The target is a MarR family transcriptional regulator: MEPIRKTVRQASTQIDRERDQFAMTLGITGTQMSVIDFLSNQTENSASQNQIEHEFEIQRSTTTIMLQRMEKRELIRRVVNKNDKRQKKVQLTEKAEKLVKQIHQYMKNDDLALRKNFSEEELETARKVLNYIKDGQSAKR

The starting design is a 74-residue minibinder: MSRSRRAERARRKFGGLPKEEAAKEALSSIEAYYNVLVNLVEKSGLSEKQIKEAFYVFVEQSENLIEFLKELMQ

The two are predicted to dock like this:
Amino acid sequence: MEPIRKTVRQASTQIDRERDQFAMTLGITGTQMSVIDFLSNQTENSASQNQIEHEFEIQRSTTTIMLQRMEKRELIRRVVNKNDKRQKKVQLTEKAEKLVKQIHQYMKNDDLALRKNFSEEELETARKVLNYIKDGQSAKR
Amino acid sequence: MSRSRRAERARRKFGGLPKEEAAKEALSSIEAYYNVLVNLVEKSGLSEKQIKEAFYVFVEQSENLIEFLKELMQ
Repeated sequence: MEPIRKTVRQASTQIDRERDQFAMTLGITGTQMSVIDFLSNQTENSASQNQIEHEFEIQRSTTTIMLQRMEKRELIRRVVNKNDKRQKKVQLTEKAEKLVKQIHQYMKNDDLALRKNFSEEELETARKVLNYIKDGQSAKR
Repeated sequence: MSRSRRAERARRKFGGLPKEEAAKEALSSIEAYYNVLVNLVEKSGLSEKQIKEAFYVFVEQSENLIEFLKELMQ
């Protein structure tokens, strides 16, 4: 019986692969799709770059490049924060908002497939195990 | 030098695996992107612009994986 952590790693790779494949049908990367989804759940479809860095645990330089590419593709716009010009606000465009429905439908269908094949108790147990691994202890980082 | 940066994302994803297994995963990922692109061209009612956008995603992701594979072969 293989270690549970190996199974989690393999499942994570598969999840990324499936999201990347779906995102490609929309003309975006999987990471860009995740950012669009995140912003769609925020007030005014917007968040600071710092919030994006924290949510996805990616470095500022990598985040900046990604946002520049998304801006060039007209998926986001940059907005100056009136109270702190050092914090750039990132907001979805109407083009990106048209993708939100398809992204949410994909996520809903994916979740429904799990719920169709597993009980609520099984899914909650899996969630407890995954949260234990995700939260880790500081020495495990 | 810039090549090592392209491989960084794939290295984070697959770098913990044995070399042969990491190569198989990277190749499988490229093949999956290829198949999605082929299906879009063959079966979709997508515009030329939409297919072009998907093509550029394929190129970007595949380049990252190819650079990672090159590192493994060293």

The site is mostly helical. On the target, charged and polar residues such as Arg17, Asp20 and Gln21 lead toward Met24 and a loop ending at Thr29, with Arg69 and Arg73 adding positive charge. All three binder helices reach this surface. Every structure here is computed, and every verdict on binding comes from a prediction about the interface, not from a measurement.

The first design has proline in place of Arg5 and tyrosine in place of Ala32, and its predicted affinity is higher than that of the start. In helix 1, Arg5 has no stable partner, whereas Pro5 rests against target Ser61, Thr62 and Ile65, with a backbone hydrogen bond to Thr62. In helix 2, Ala32 simply touches target Gln21, while Tyr32 hydrogen-bonds to it and lies against target Arg17. Either edit could account for the gain, which comes despite the loss of salt bridges elsewhere. This design becomes the incumbent.

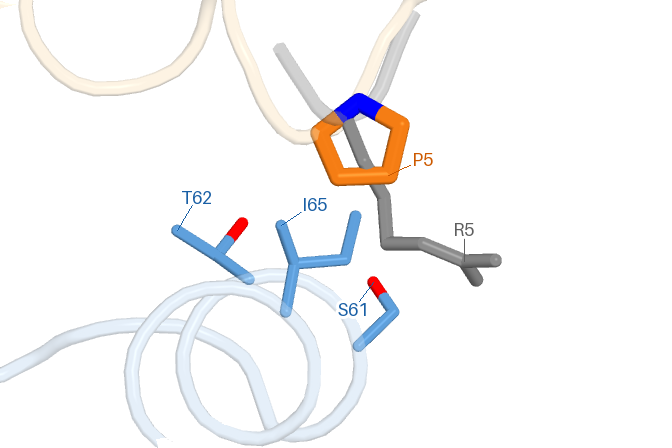
Proline (orange) in place of Arg5 (gray), with target Ser61, Thr62 and Ile65 (blue) and the old binder overlaid on the new pose. Each close-up shows one of several predicted models, with close polar atoms joined by dashes; some don't hold up in repeat predictions, and the text doesn't count them.

Leucine in place of Gln61, in helix 3, is predicted to be strongly advantageous. The glutamine only grazes target Asp20, Met24, Thr29 and Gly30, whereas leucine settles against Asp20 and Thr29. A nonpolar side chain probably suits the carbon-rich parts of this patch better than an amide, which is costly to strip of water. Leu61 is carried forward.

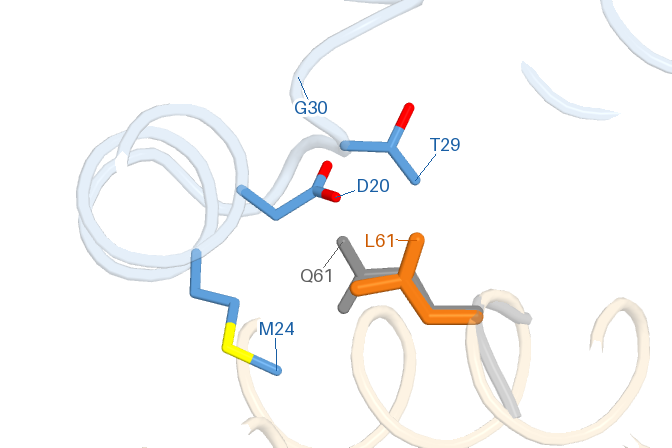
Leucine in place of Gln61, with target Asp20, Met24, Thr29 and Gly30.

With tyrosine in place of Phe14 and lysine in place of Leu17, predicted affinity is lower. Either ring at position 14 meets target Thr13. In the loop after helix 1, however, leucine's packing against target Arg9 gives way to a close approach of two positive charges. Repulsion is a plausible cause, though the edits are not separated. The incumbent stays.

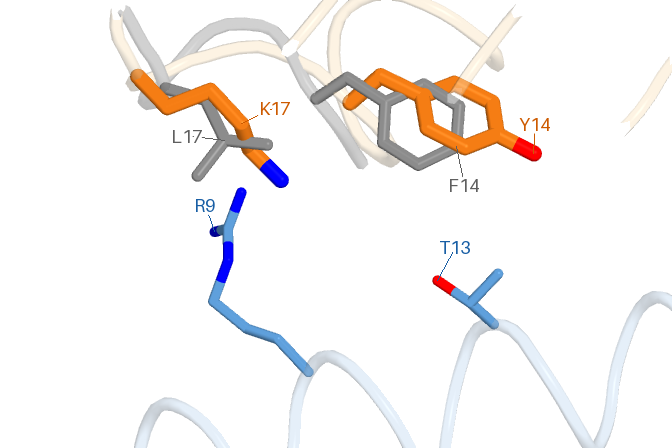
Tyrosine in place of Phe14 and lysine in place of Leu17, with target Arg9 and Thr13.

The design with arginine in place of both Lys13 and Phe58 is expected to be a much weaker binder. In the incumbent, Lys13 forms a salt bridge with target Asp16, and Phe58 brushes target Met24. The variant cannot be placed reliably, so its contacts are unknown. Exchanging an aromatic ring for a charge may disturb the binder's own packing. Neither edit is kept.

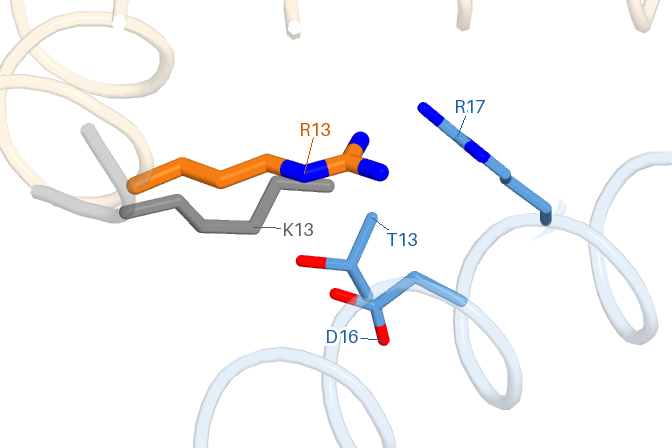
Arginine in place of Lys13, overlaid on the incumbent's pose, with target Thr13, Asp16 and Arg17.

Serine in place of Leu46, together with aspartate in place of Glu60, is predicted to be damaging. Loop position 46 has no lasting target contact in either form. In helix 3, Asp60 retains the packing against target Thr29 and the salt bridge with target Arg69, but lacks glutamate's hydrogen bond to target Gln32. The shorter reach may matter, as may a change within the loop. Both edits are dropped.

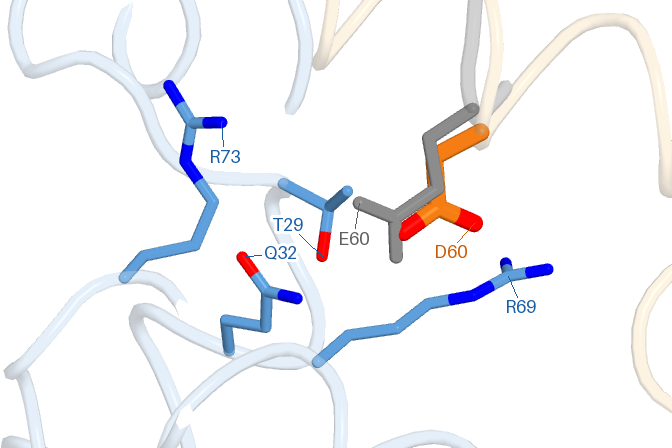
Aspartate in place of Glu60, with target Thr29, Gln32, Arg69 and Arg73.

Isoleucine in place of Leu37 and aspartate in place of Tyr56 give higher predicted affinity. Neither old residue engages the target consistently in the incumbent. From helix 2, Ile37 now reaches target Met24, while Asp56 in helix 3 just skims target Arg73. Closer nonpolar packing and a favorable nearby charge could both contribute. The pair joins the incumbent.

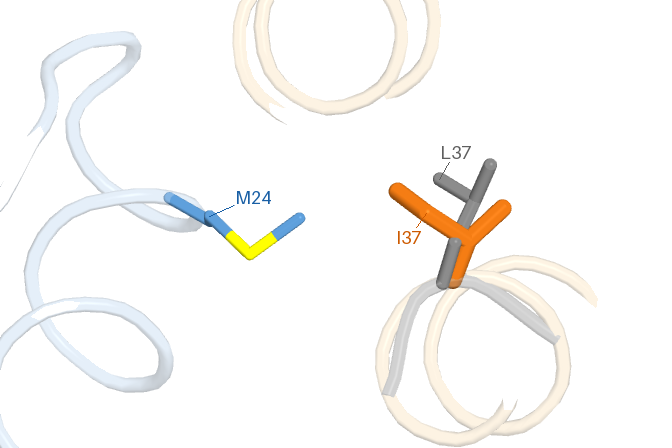
Isoleucine in place of Leu37, with target Met24.

Glutamine in place of Lys13 is predicted to be tolerated, with little change in affinity. The lysine lies against target Thr13 and Asp16 and pairs with the latter's charge, while glutamine offers Asp16 a hydrogen bond. A neutral donor seems sufficient, although a new salt bridge from binder Glu25 to target Arg17 may compensate. The incumbent keeps Lys13.

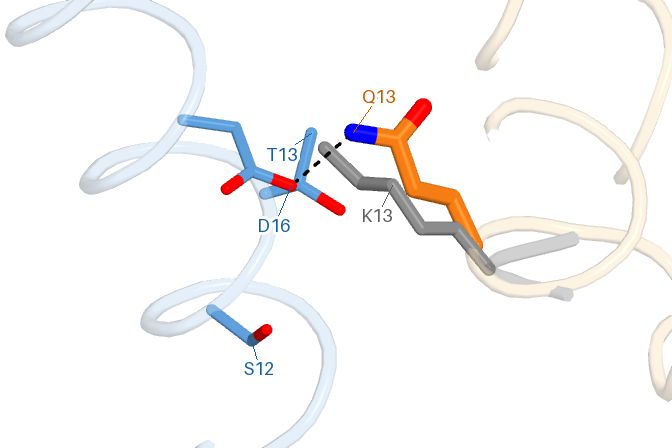
Glutamine in place of Lys13, with target Ser12, Thr13 and Asp16.

With glycine in place of Ala54 and phenylalanine in place of Leu61, predicted affinity is far lower. Glycine lacks the methyl group that rests on target Met24, and it tends to destabilize helices. Phe61 meets target Asp20, Met24 and Thr29 just as Leu61 now does, though its ring may fit less comfortably. Either change to helix 3 could be responsible, and neither is retained.

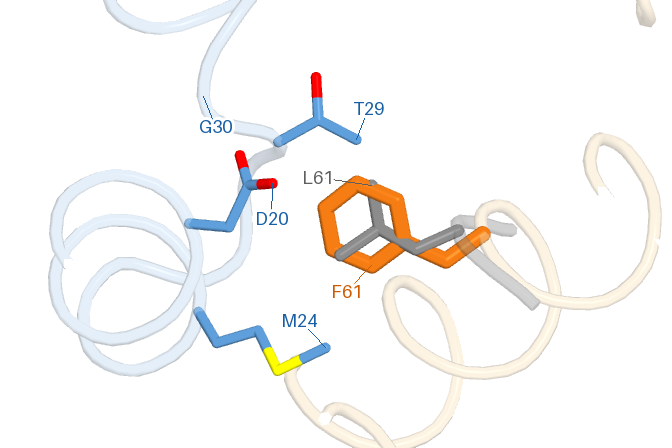
Phenylalanine in place of Leu61, with target Asp20, Met24, Thr29 and Gly30.

Threonine in place of Ile37, paired with isoleucine in place of Asn64, is predicted to be severely damaging. The smaller, more polar Thr37 hardly reaches target Met24, and Ile64 loses asparagine's faint contact with target Arg69. Poorer cover for the methionine may contribute, but helix 1 also loses contacts with target Thr13, Asp16 and Ile65. The incumbent stands.

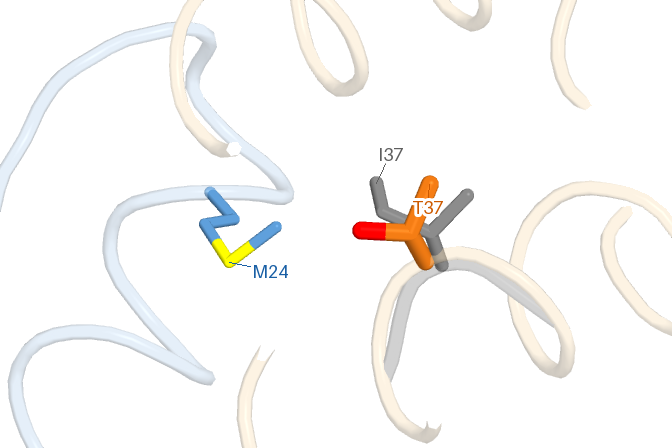
Threonine in place of Ile37, with target Met24.

Asparagine in place of Lys13 leaves predicted affinity about the same. Like glutamine, it trades the salt bridge with target Asp16 for a hydrogen bond, and binder Glu25 again pairs with target Arg17. Both amides suggest that the charge at position 13 is dispensable. The edit is not adopted.

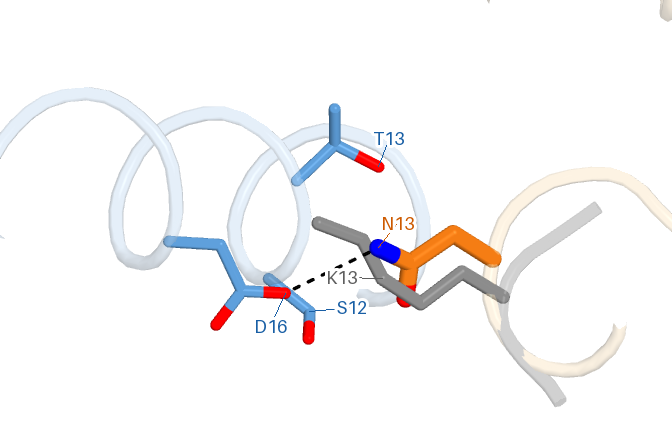
Asparagine in place of Lys13, with target Ser12, Thr13 and Asp16.

Tyrosine in place of Leu17 is expected to bind about as well as the incumbent. Both side chains lie against target Arg9, whose long stem and flat head can accommodate an aliphatic or aromatic neighbor. Leu17 remains.

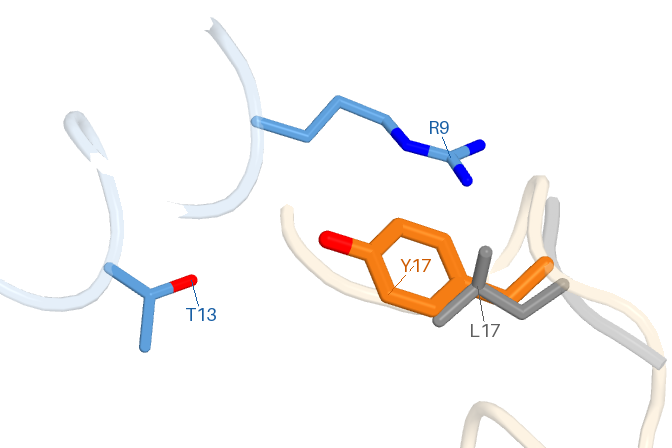
Tyrosine in place of Leu17, with target Arg9 and Thr13.

A design with threonine in place of Leu17 and methionine in place of Glu21 has much lower predicted affinity. In the incumbent, Leu17 leans on target Arg9, and Glu21 in helix 2 lightly touches target Lys6 and Arg9. No dependable pose emerges for the variant. Losing bulk and a negative charge beside this basic patch might explain the result, but there are no new contacts to check this against. Both edits are discarded.

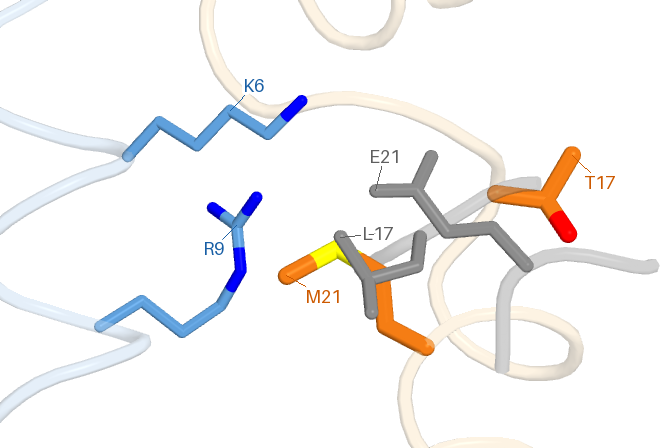
Threonine in place of Leu17 and methionine in place of Glu21, overlaid on the incumbent's pose, with target Lys6 and Arg9.

Alanine in place of Pro5 is predicted to be tolerated, without a clear gain. It gives up target Ile65 but preserves the contacts with target Ser61 and Thr62, including the backbone hydrogen bond. The proline ring therefore appears inessential, though the incumbent keeps it.

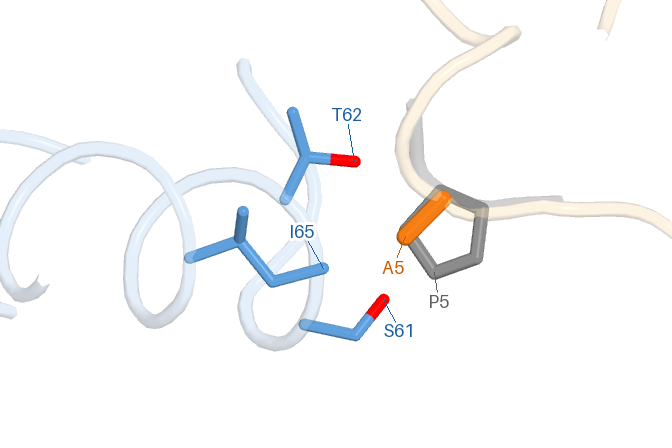
Alanine in place of Pro5, with target Ser61, Thr62 and Ile65.

Methionine in place of Phe14 and isoleucine in place of Tyr32 are expected to make a far weaker binder. Met14 does not hold the ring's contact with target Thr13. Ile32 touches target Gln21, but cannot donate tyrosine's hydrogen bond and no longer covers target Arg17. Binder Pro5 also changes partners, suggesting a shift in the pose. At least one of the two aromatics seems important, and both stay.

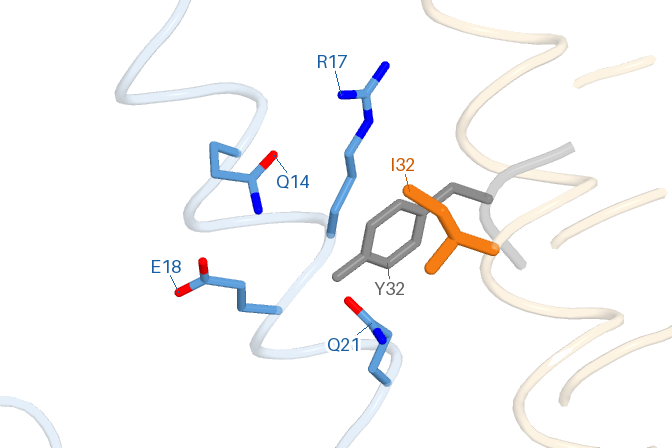
Isoleucine in place of Tyr32, with target Gln14, Arg17, Glu18 and Gln21.

For leucine in place of Glu8, predicted affinity is essentially unchanged. Either residue in helix 1 sits against target Ile58, Gln59 and Thr62, but only glutamate hydrogen-bonds to Thr62 and the Gln59 backbone. Nonpolar packing may offset the lost bonds. Glu8 is retained.

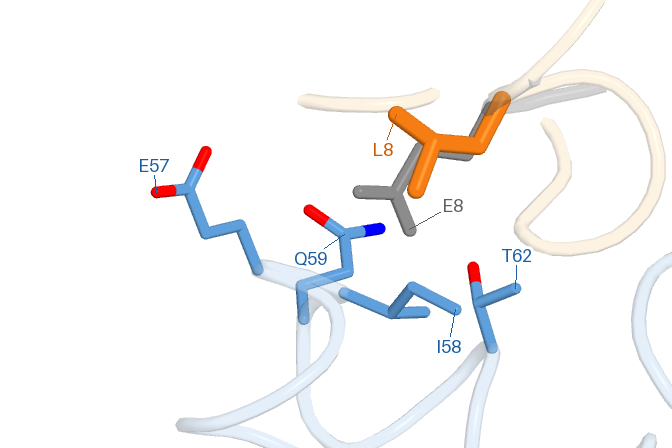
Leucine in place of Glu8, with target Glu57, Ile58, Gln59 and Thr62.

Methionine in place of Val36 is predicted to be damaging. Both residues contact target Gln21 and Met24 from helix 2, but in the variant binder Ile37 loses Met24, and binder Glu60 loses its hydrogen bond to target Gln32. That bond also disappears in tolerated designs, so crowding around Met24 by the longer side chain is the likelier explanation. The edit is rejected.

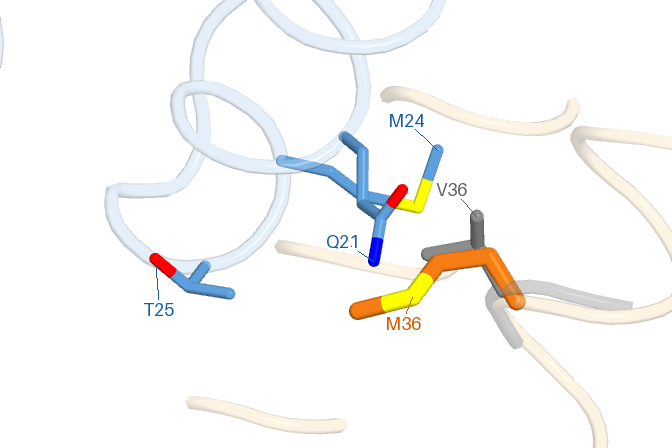
Methionine in place of Val36, with target Gln21, Met24 and Thr25.

The best design overall differs from the start by Pro5, Tyr32, Ile37, Asp56 and Leu61. Its interface is confidently modelled, and it is expected to be a much stronger binder than the start: MSRSPRAERARRKFGGLPKEEAAKEALSSIEYYYNVIVNLVEKSGLSEKQIKEAFDVFVELSENLIEFLKELMQ

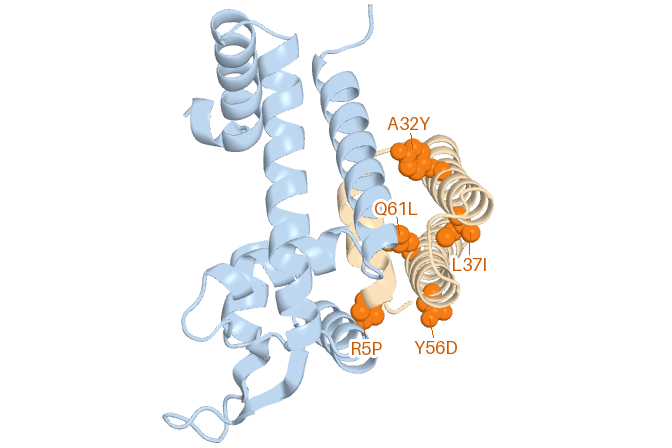
The final complex, with the target pale blue, the binder pale orange and side chains that differ from the start as orange spheres.

The predictions favor a snug nonpolar surface around target Met24, built from binder Val36, Ile37, Ala54, Val57 and Leu61, with the clearest single-edit gain coming from leucine at 61. Alongside it, they favor tyrosine at binder position 32 to span target Arg17 and Gln21, an aromatic at 14 against target Thr13, and glutamate at 60 facing target Gln32 and Arg69, although these preferences rest on paired edits. There is more freedom elsewhere on the binder: proline or alanine at 5, glutamate or leucine at 8, lysine or an amide at 13, and leucine or tyrosine at 17.

The predictions disfavor methionine at binder position 36. With less certainty about the individual edits, they also argue against glycine at 54, threonine at 37, arginine at 58 or phenylalanine at 61 near the target's methionine, and against adding positive charge or removing bulk and negative charge beside target Arg9.